# Side-chain changes in a nanobody against IscX

The starting design is a 123-residue nanobody modelled against the FeS assembly protein IscX, with all three CDR loops and part of its framework resting on a patch of helices and loops. All structures and effects described here are computed, not measured.

Target sequence: MNHFEPPIKWSDHEDIAMALYEKFGDDFSEAKIYRIRFTELLEWVLSLPNFEGTREQSTEGHLEQIQAKWVYEWRDNQ

Starting nanobody: EVQLLESGGGEVQPGGSLRLSCAASGFTFSDEPMSWYRQAPGKQREWVSTISKSGNTVYAESVKGRFTISRDNAKNTLYLQMSSLRAEDTAVYYCAKITDSDYGVGEEDLYYWGQGTLVTVKP

Structure prediction before any mutation:
């Protein structure tokens, strides 16, 4: 079965966060999510399937939004 | 209390392989994501790899394709299989667990760390 979802870009903060939650689930609670260093989070986002952004396009603003959306995703599934 | 004890470090030739181990106690190992970090002399500690409780893995770009993180939950042990080693891999390698709260470690640490095991890749 082919995967038909559109590619994920740096501005797609909610989609990135959903992918991170799918990968890590309850391993990362709210407190743990906020402790992830941006240099690690960057590499985790770059490793997501269907992610088509580049390292050079990343910003701290993107990473901050992804982290916040990931916390919301975790909360929504408790 | 959380205890993490790394082993398996040593001297190796370029292109060689080593397997690092981390014996964990004082927490429910199977419920936690676990990480490897390394610190070369004079450099900041850097993230190497993380494994989720269900076995999903992520790697730093510098080690991708050469290092494999794994876990054995029955033995409470985290592993790092290192291959195609290079001089830049020379470092003290640390097993790490991220804390759940500010009470987990003092203000200077957001992780529980082991004592480290030295890996030296000789020229």
């Amino acid at each position: 079965m082919n995967h038909f979802e559109p590619p994920i870009k740096w501005s797609d903060h909610e989609d990135i966060a959903m992918a991170l939650y799918e990968k890590f689930g309850d391993d990362f609670s709210e407190a743990k999510i906020y402790r992830i260093r941006f240099t690690e989070l960057l590499e985790w986002v770059l490793s997501l399937p269907n992610f088509e952004g580049t390292r050079e396009q990343s910003t701290e603003g993107h990473l901050e939004q992804i982290q916040a959306k990931w916390v919301y995703e975790w909360r929504d599934n408790q | 209390e959380v205890q993490l004890l790394e082993s398996g470090g040593g001297e190796v030739q370029p292109g060689g392989s080593l397997r690092l181990s981390c014996a964990a106690s004082g927490f429910t190992f199977s419920d936690e994501p676990m990480s490897w970090y390394r610190q070369a002399p004079g450099k900041q500690r850097e993230w190497v790899s993380t494994i989720s409780k269900s076995g999903n893995t992520v790697y730093a770009e510098s080690v991708k394709g050469r290092f494999t993180i794994s876990r054995d939950n029955a033995k409470n042990t985290l592993y790092l299989q290192m291959s195609s080693l290079r001089a830049e891999d020379t470092a003290v390698y640390y097993c790490a667990k991220i804390t759940d709260s500010d009470y987990g470690v003092g203000e200077e640490d957001l992780y529980y760390w082991g004592q480290g095991t030295l890996v030296t890749v000789k020229p």

Residues are numbered sequentially along each chain, not by an antibody scheme. In the binder's CDR1, Glu32 forms a salt bridge with target Lys32, and Pro33 lies against target Asp27 and Phe28. CDR2 meets target Lys23, Phe24, Asp27 and Trp44, while framework Tyr37 and Trp47 cover target Glu40. CDR3 gathers around target Lys32 and Arg35. Each variant is made from, and compared with, the best design so far, called the parent sequence.

1. What does L110W do in CDR3? It is predicted to improve binding, and the variant becomes the parent sequence. Both leucine and tryptophan rest against target Arg35, but the broad indole ring may suit arginine's flat charged group better. Contacts also shift in CDR2, where Thr50 gains a hydrogen bond to target Glu40 and Ser52 to target Asp27, so the benefit need not be local.

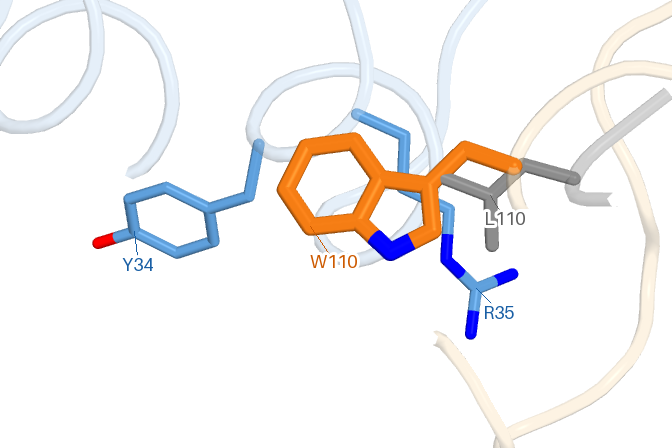
L110W beside target Tyr34 and Arg35, with the old side chain gray, the new one orange and target residues blue. In every panel, a dashed line is a polar contact in that particular model; the text counts only contacts that most of the models share.

2. How does the design respond to E32D, which shortens an acidic side chain in CDR1? The variant is predicted to bind better, and the change is kept. The salt bridge to target Lys32 persists, while binder Ser35 gains a hydrogen bond to target Glu40 and binder Ile98 reaches target Ile36. Aspartate may hold the same charge pair at a spacing that lets neighbouring residues settle.

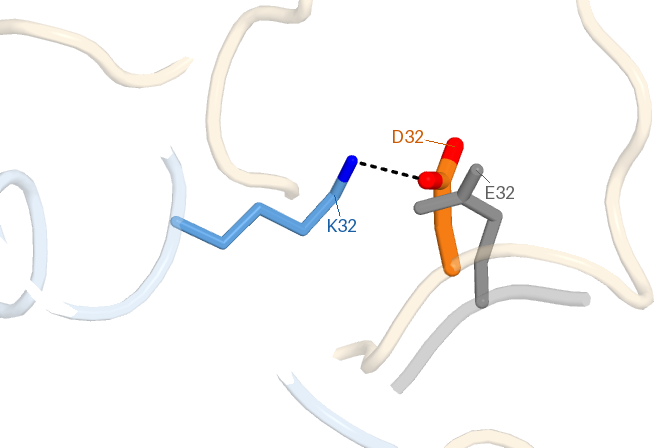
E32D with target Lys32.

3. What happens when P33L in CDR1 is combined with W110L in CDR3? The pair is predicted to impair binding severely and is dropped. Binder Pro33 lies against target Phe28 and Lys32, whereas leucine meets Phe24, Asp27 and Phe28. Binder position 110 moves from target Arg35 to Ile36, and binder Asp32 loses its salt bridge. CDR1 may be displaced, although this variant alone cannot separate the changes.

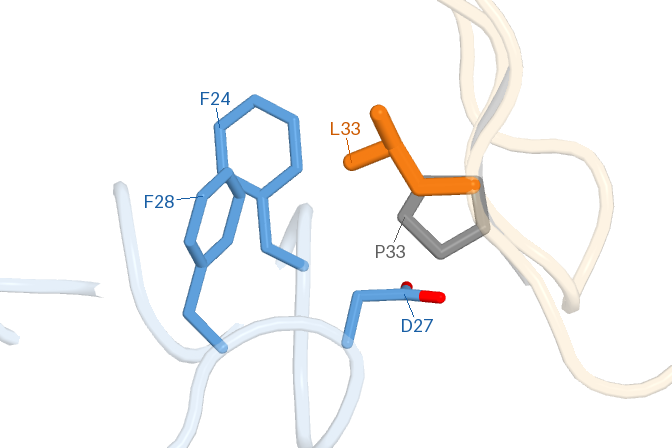
P33L near target Phe24, Asp27 and Phe28, with the old binder laid onto the new pose.

4. How does S54R in CDR2 fare? This variant is predicted to bind far worse, so the parent sequence stands. Binder Ser54 hydrogen-bonds to target Asp27, but arginine finds no lasting partner despite its complementary charge. It is probably too long to use an acid that serine reaches at close range.

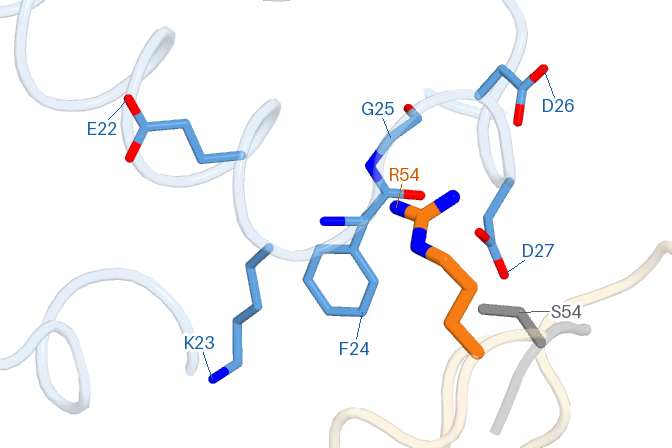
S54R beside the target stretch from Glu22 to Asp27.

5. What follows from W110L on its own? Predicted binding is about the same, and the parent sequence keeps Trp110. Either side chain lies against target Arg35, so tryptophan's earlier advantage does not show with binder Asp32 present. The result also points to P33L as the main source of the loss in variant 3.

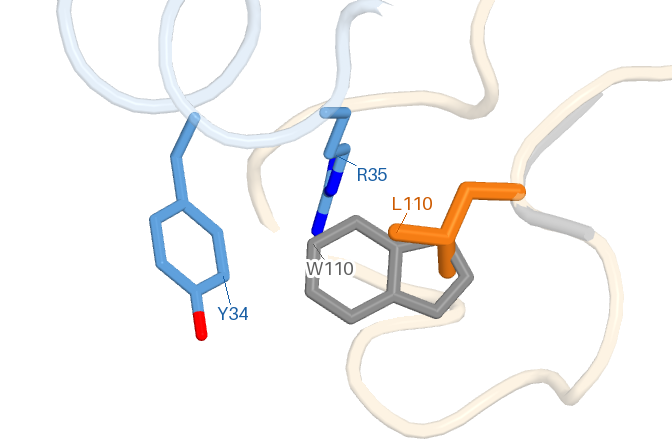
W110L with target Tyr34 and Arg35.

6. What is the effect of I98F, which puts an aromatic ring into CDR3? It is predicted to impair binding and is not kept. Isoleucine fits against target Lys32, Arg35 and Ile36, while phenylalanine trades Ile36 for Phe28. Binder Ser35 also loses its hydrogen bond to target Glu40, suggesting that the ring nudges the nanobody into a different seat.

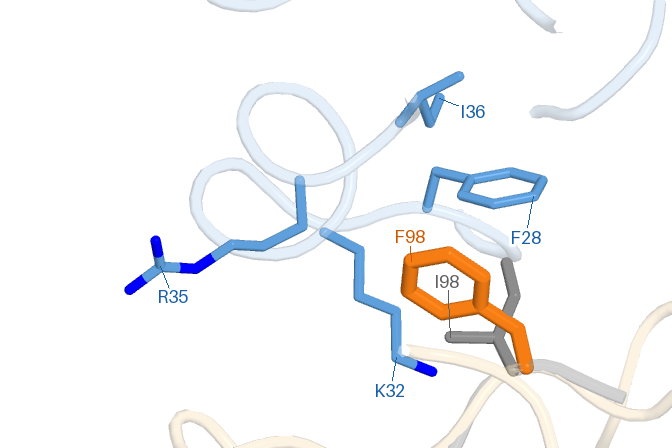
I98F among target Phe28, Lys32, Arg35 and Ile36, with the old binder superimposed on the new pose.

7. Where does Y111N, near the end of CDR3, leave the design? The variant is predicted to bind worse and is set aside. Tyrosine lies along target Arg37 and hydrogen-bonds both to its backbone and to target Glu40. Asparagine only grazes these residues: it is polar too, but seems to lack the necessary reach and surface.

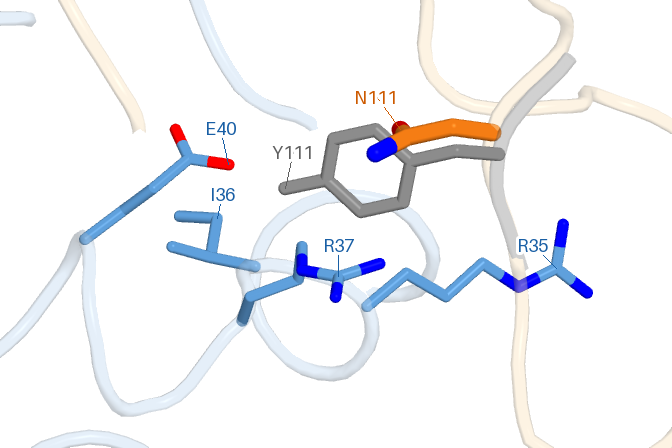
Y111N with target Arg35, Ile36, Arg37 and Glu40.

8. What comes of adding an acid to CDR3 with S101E? The change is predicted to impair binding greatly, and serine stays. Both residues hydrogen-bond to target Arg35 through their own backbone, and glutamate adds no salt bridge. Binder Ser35 loses its bond to target Glu40 amid other shifts, but the local contacts do not explain so large a loss.

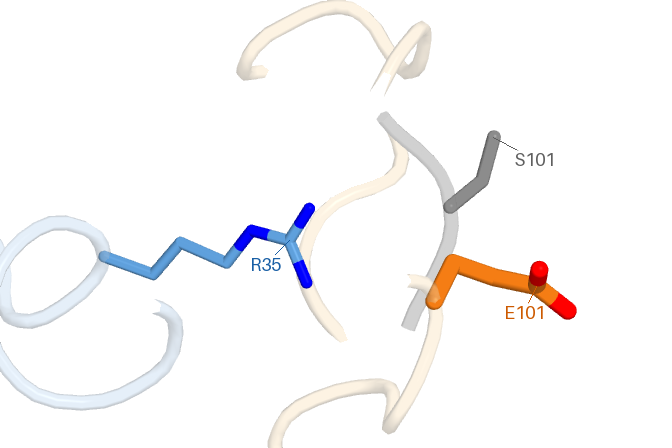
S101E beside target Arg35.

9. How do I98W and T99E act together in CDR3? The variant is predicted to bind worse, and neither change is kept. Tryptophan retains isoleucine's partners and adds target Phe28. Binder Thr99 rests on target Arg35 and bonds to it through the backbone, whereas glutamate only brushes target Lys32 and Arg35. Binder Asp32 also loses its salt bridge. Either the bulk or the new acid could be responsible.

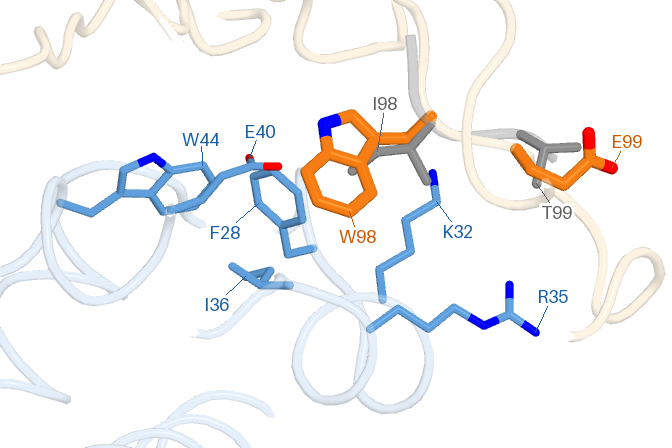
I98W and T99E with target Phe28, Lys32, Arg35, Ile36, Glu40 and Trp44, the old binder overlaid on the new pose.

10. What does S54N, an exchange of polar residues in CDR2, bring? It is predicted to impair binding sharply and is discarded. Like arginine, asparagine loses serine's hydrogen bond to target Asp27 and makes no stable replacement. Taken together, the two variants suggest that this spot favors a small hydroxyl over polarity in general.

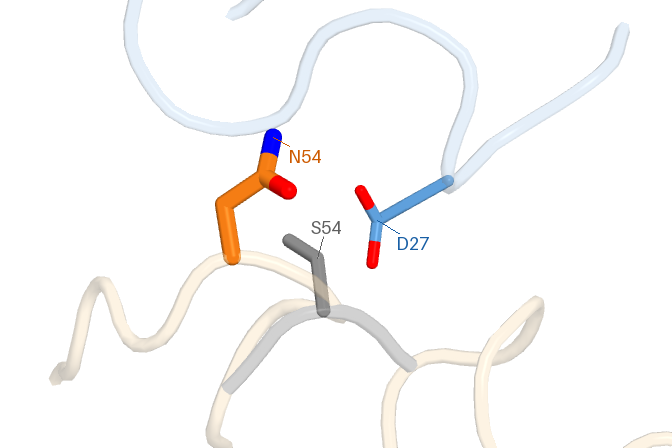
S54N with target Asp27.

11. What results from pairing S35R in CDR1 with Y103E in CDR3? This variant is predicted to bind better, and both changes enter the parent sequence. At binder position 35, a hydrogen bond to target Glu40 becomes a salt bridge. Binder position 103 has no persistent contact before or after. The new charge pair is a plausible explanation, but neither change is tested alone.

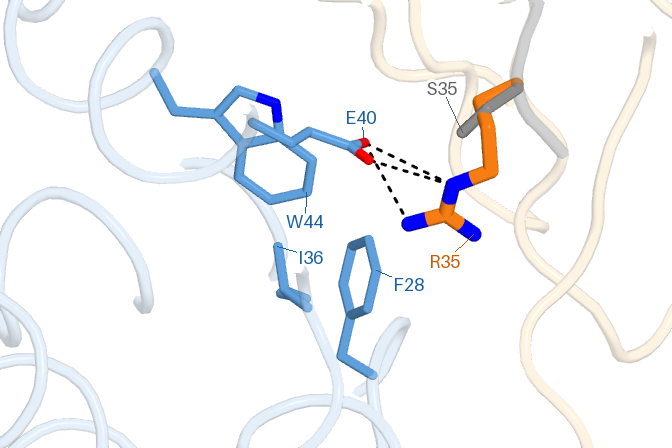
S35R among target Phe28, Ile36, Glu40 and Trp44.

12. How does CDR1 take P33I? The variant is predicted to bind much worse, so proline remains. Isoleucine still touches target Phe28, but binder Ile98 leaves target Ile36 and binder Tyr111 loses its bond to the backbone of target Arg37. As with leucine, a larger hydrophobic residue may be unable to reproduce the loop shape set by proline's compact ring.

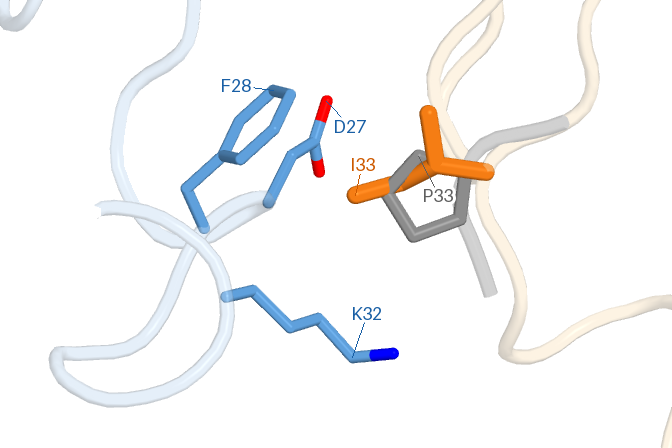
P33I near target Asp27, Phe28 and Lys32.

13. What happens with D32S in CDR1 and D109L in CDR3? Together they are predicted to impair binding severely, and both are dropped. In the parent sequence, Asp32 pairs with target Lys32 and Asp109 with target Arg37. The variant cannot be placed reliably on the target, so its contacts are unknown. Removing both charges probably matters, but their shares cannot be separated.

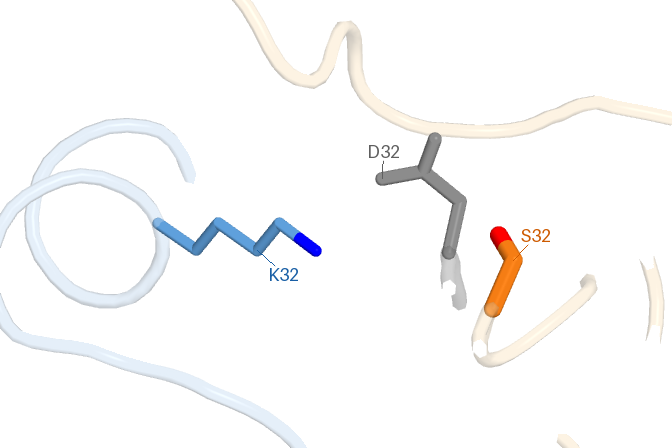
D32S with target Lys32.

14. What does the single change D109Y do? The variant is predicted to bind worse, and aspartate is retained. The salt bridge to target Arg37 disappears, and tyrosine finds no steady contact. Although aromatic rings can stack on arginine, this position appears better served by a negative charge.

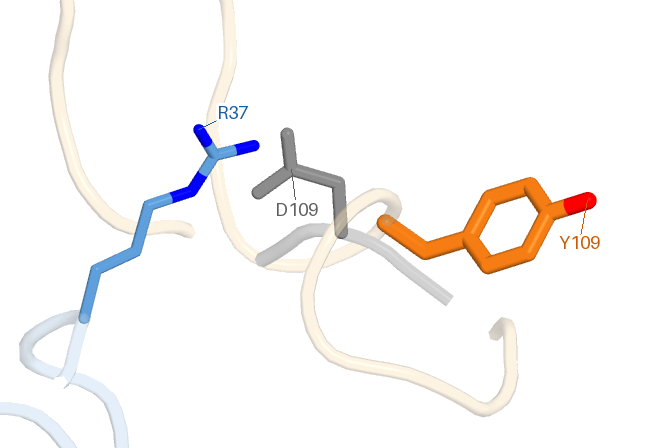
D109Y beside target Arg37.

15. How does removing a CDR1 acid with D31S play out? Predicted binding is essentially unchanged, and the parent sequence stays. Binder Asp31 has no regular partner, and serine only skims target Lys32. Unlike binder Asp109, this acid has no salt bridge to lose, which may explain the tolerance.

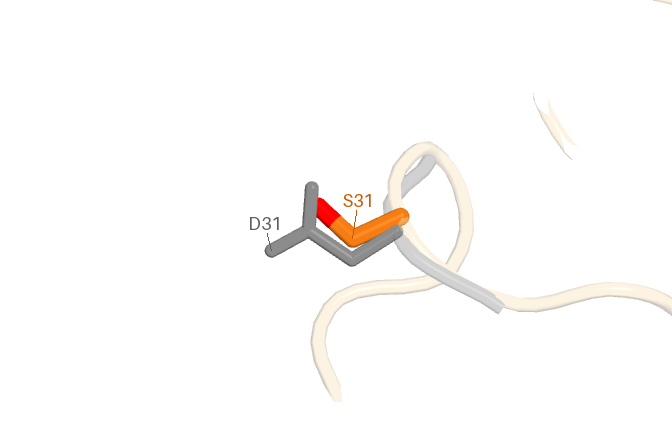
D31S, with no target residue close enough to be drawn.

16. What is the joint effect of N56D and T57A in CDR2? The variant is predicted to bind far worse and is not kept. Binder Asn56 touches target Phe24 and hydrogen-bonds to target Asp27 and the Lys23 backbone, while aspartate scarcely reaches Lys23. The backbone bond from binder position 57 to target Lys23 is lost, as are the bonds from binder Ser52 and Ser54 to target Asp27. Repulsion between the acids could unravel this network, though T57A may contribute.

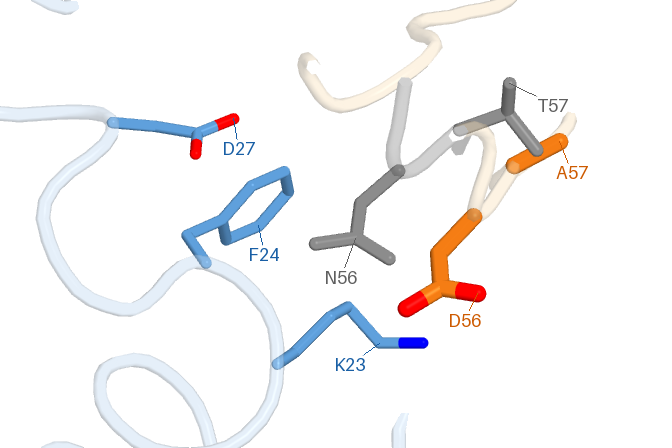
N56D and T57A with target Lys23, Phe24 and Asp27.

The best design overall is variant 11, which carries E32D, S35R, Y103E and L110W. It is predicted to bind far better than the starting design, and its interface is modelled with confidence.

Final nanobody: EVQLLESGGGEVQPGGSLRLSCAASGFTFSDDPMRWYRQAPGKQREWVSTISKSGNTVYAESVKGRFTISRDNAKNTLYLQMSSLRAEDTAVYYCAKITDSDEGVGEEDWYYWGQGTLVTVKP

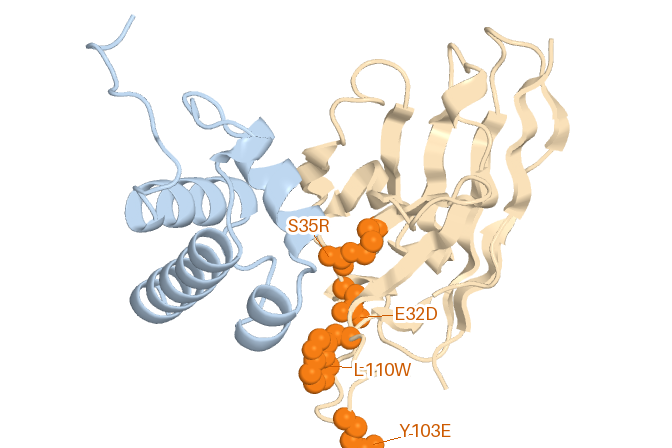
The whole final complex, with the target pale blue, the binder pale orange and side chains that differ from the start as orange spheres.

The predictions favor a binder that meets this target's charges with well-placed partners. Binder Asp32 and Asp100 pair with target Lys32, Asp102 with target Arg35, and Asp109 with target Arg37. Target Glu40 takes hydrogen bonds from binder Tyr37, Trp47, Thr50 and Tyr111, plus a salt bridge from binder Arg35, whose predicted benefit is seen only alongside Y103E. Around target Asp27, the favored binder residues are small, neutral hydrogen-bond donors: Ser52, Ser54 and Asn56.

For shape, the predictions favor binder Pro33 against target Phe28, branched Ile98 against target Ile36, and Tyr111 along target Arg37, with binder Trp47 and Val58 covering target Trp44. Binder position 110 can accept leucine or tryptophan, and position 31 tolerates serine. They argue against larger residues at binder positions 33, 54 and 98, against shortening Tyr111, and against removing paired acids. Added acids also call for caution: Glu101 fares poorly alone, as do Asp56 and Glu99 in their combined variants.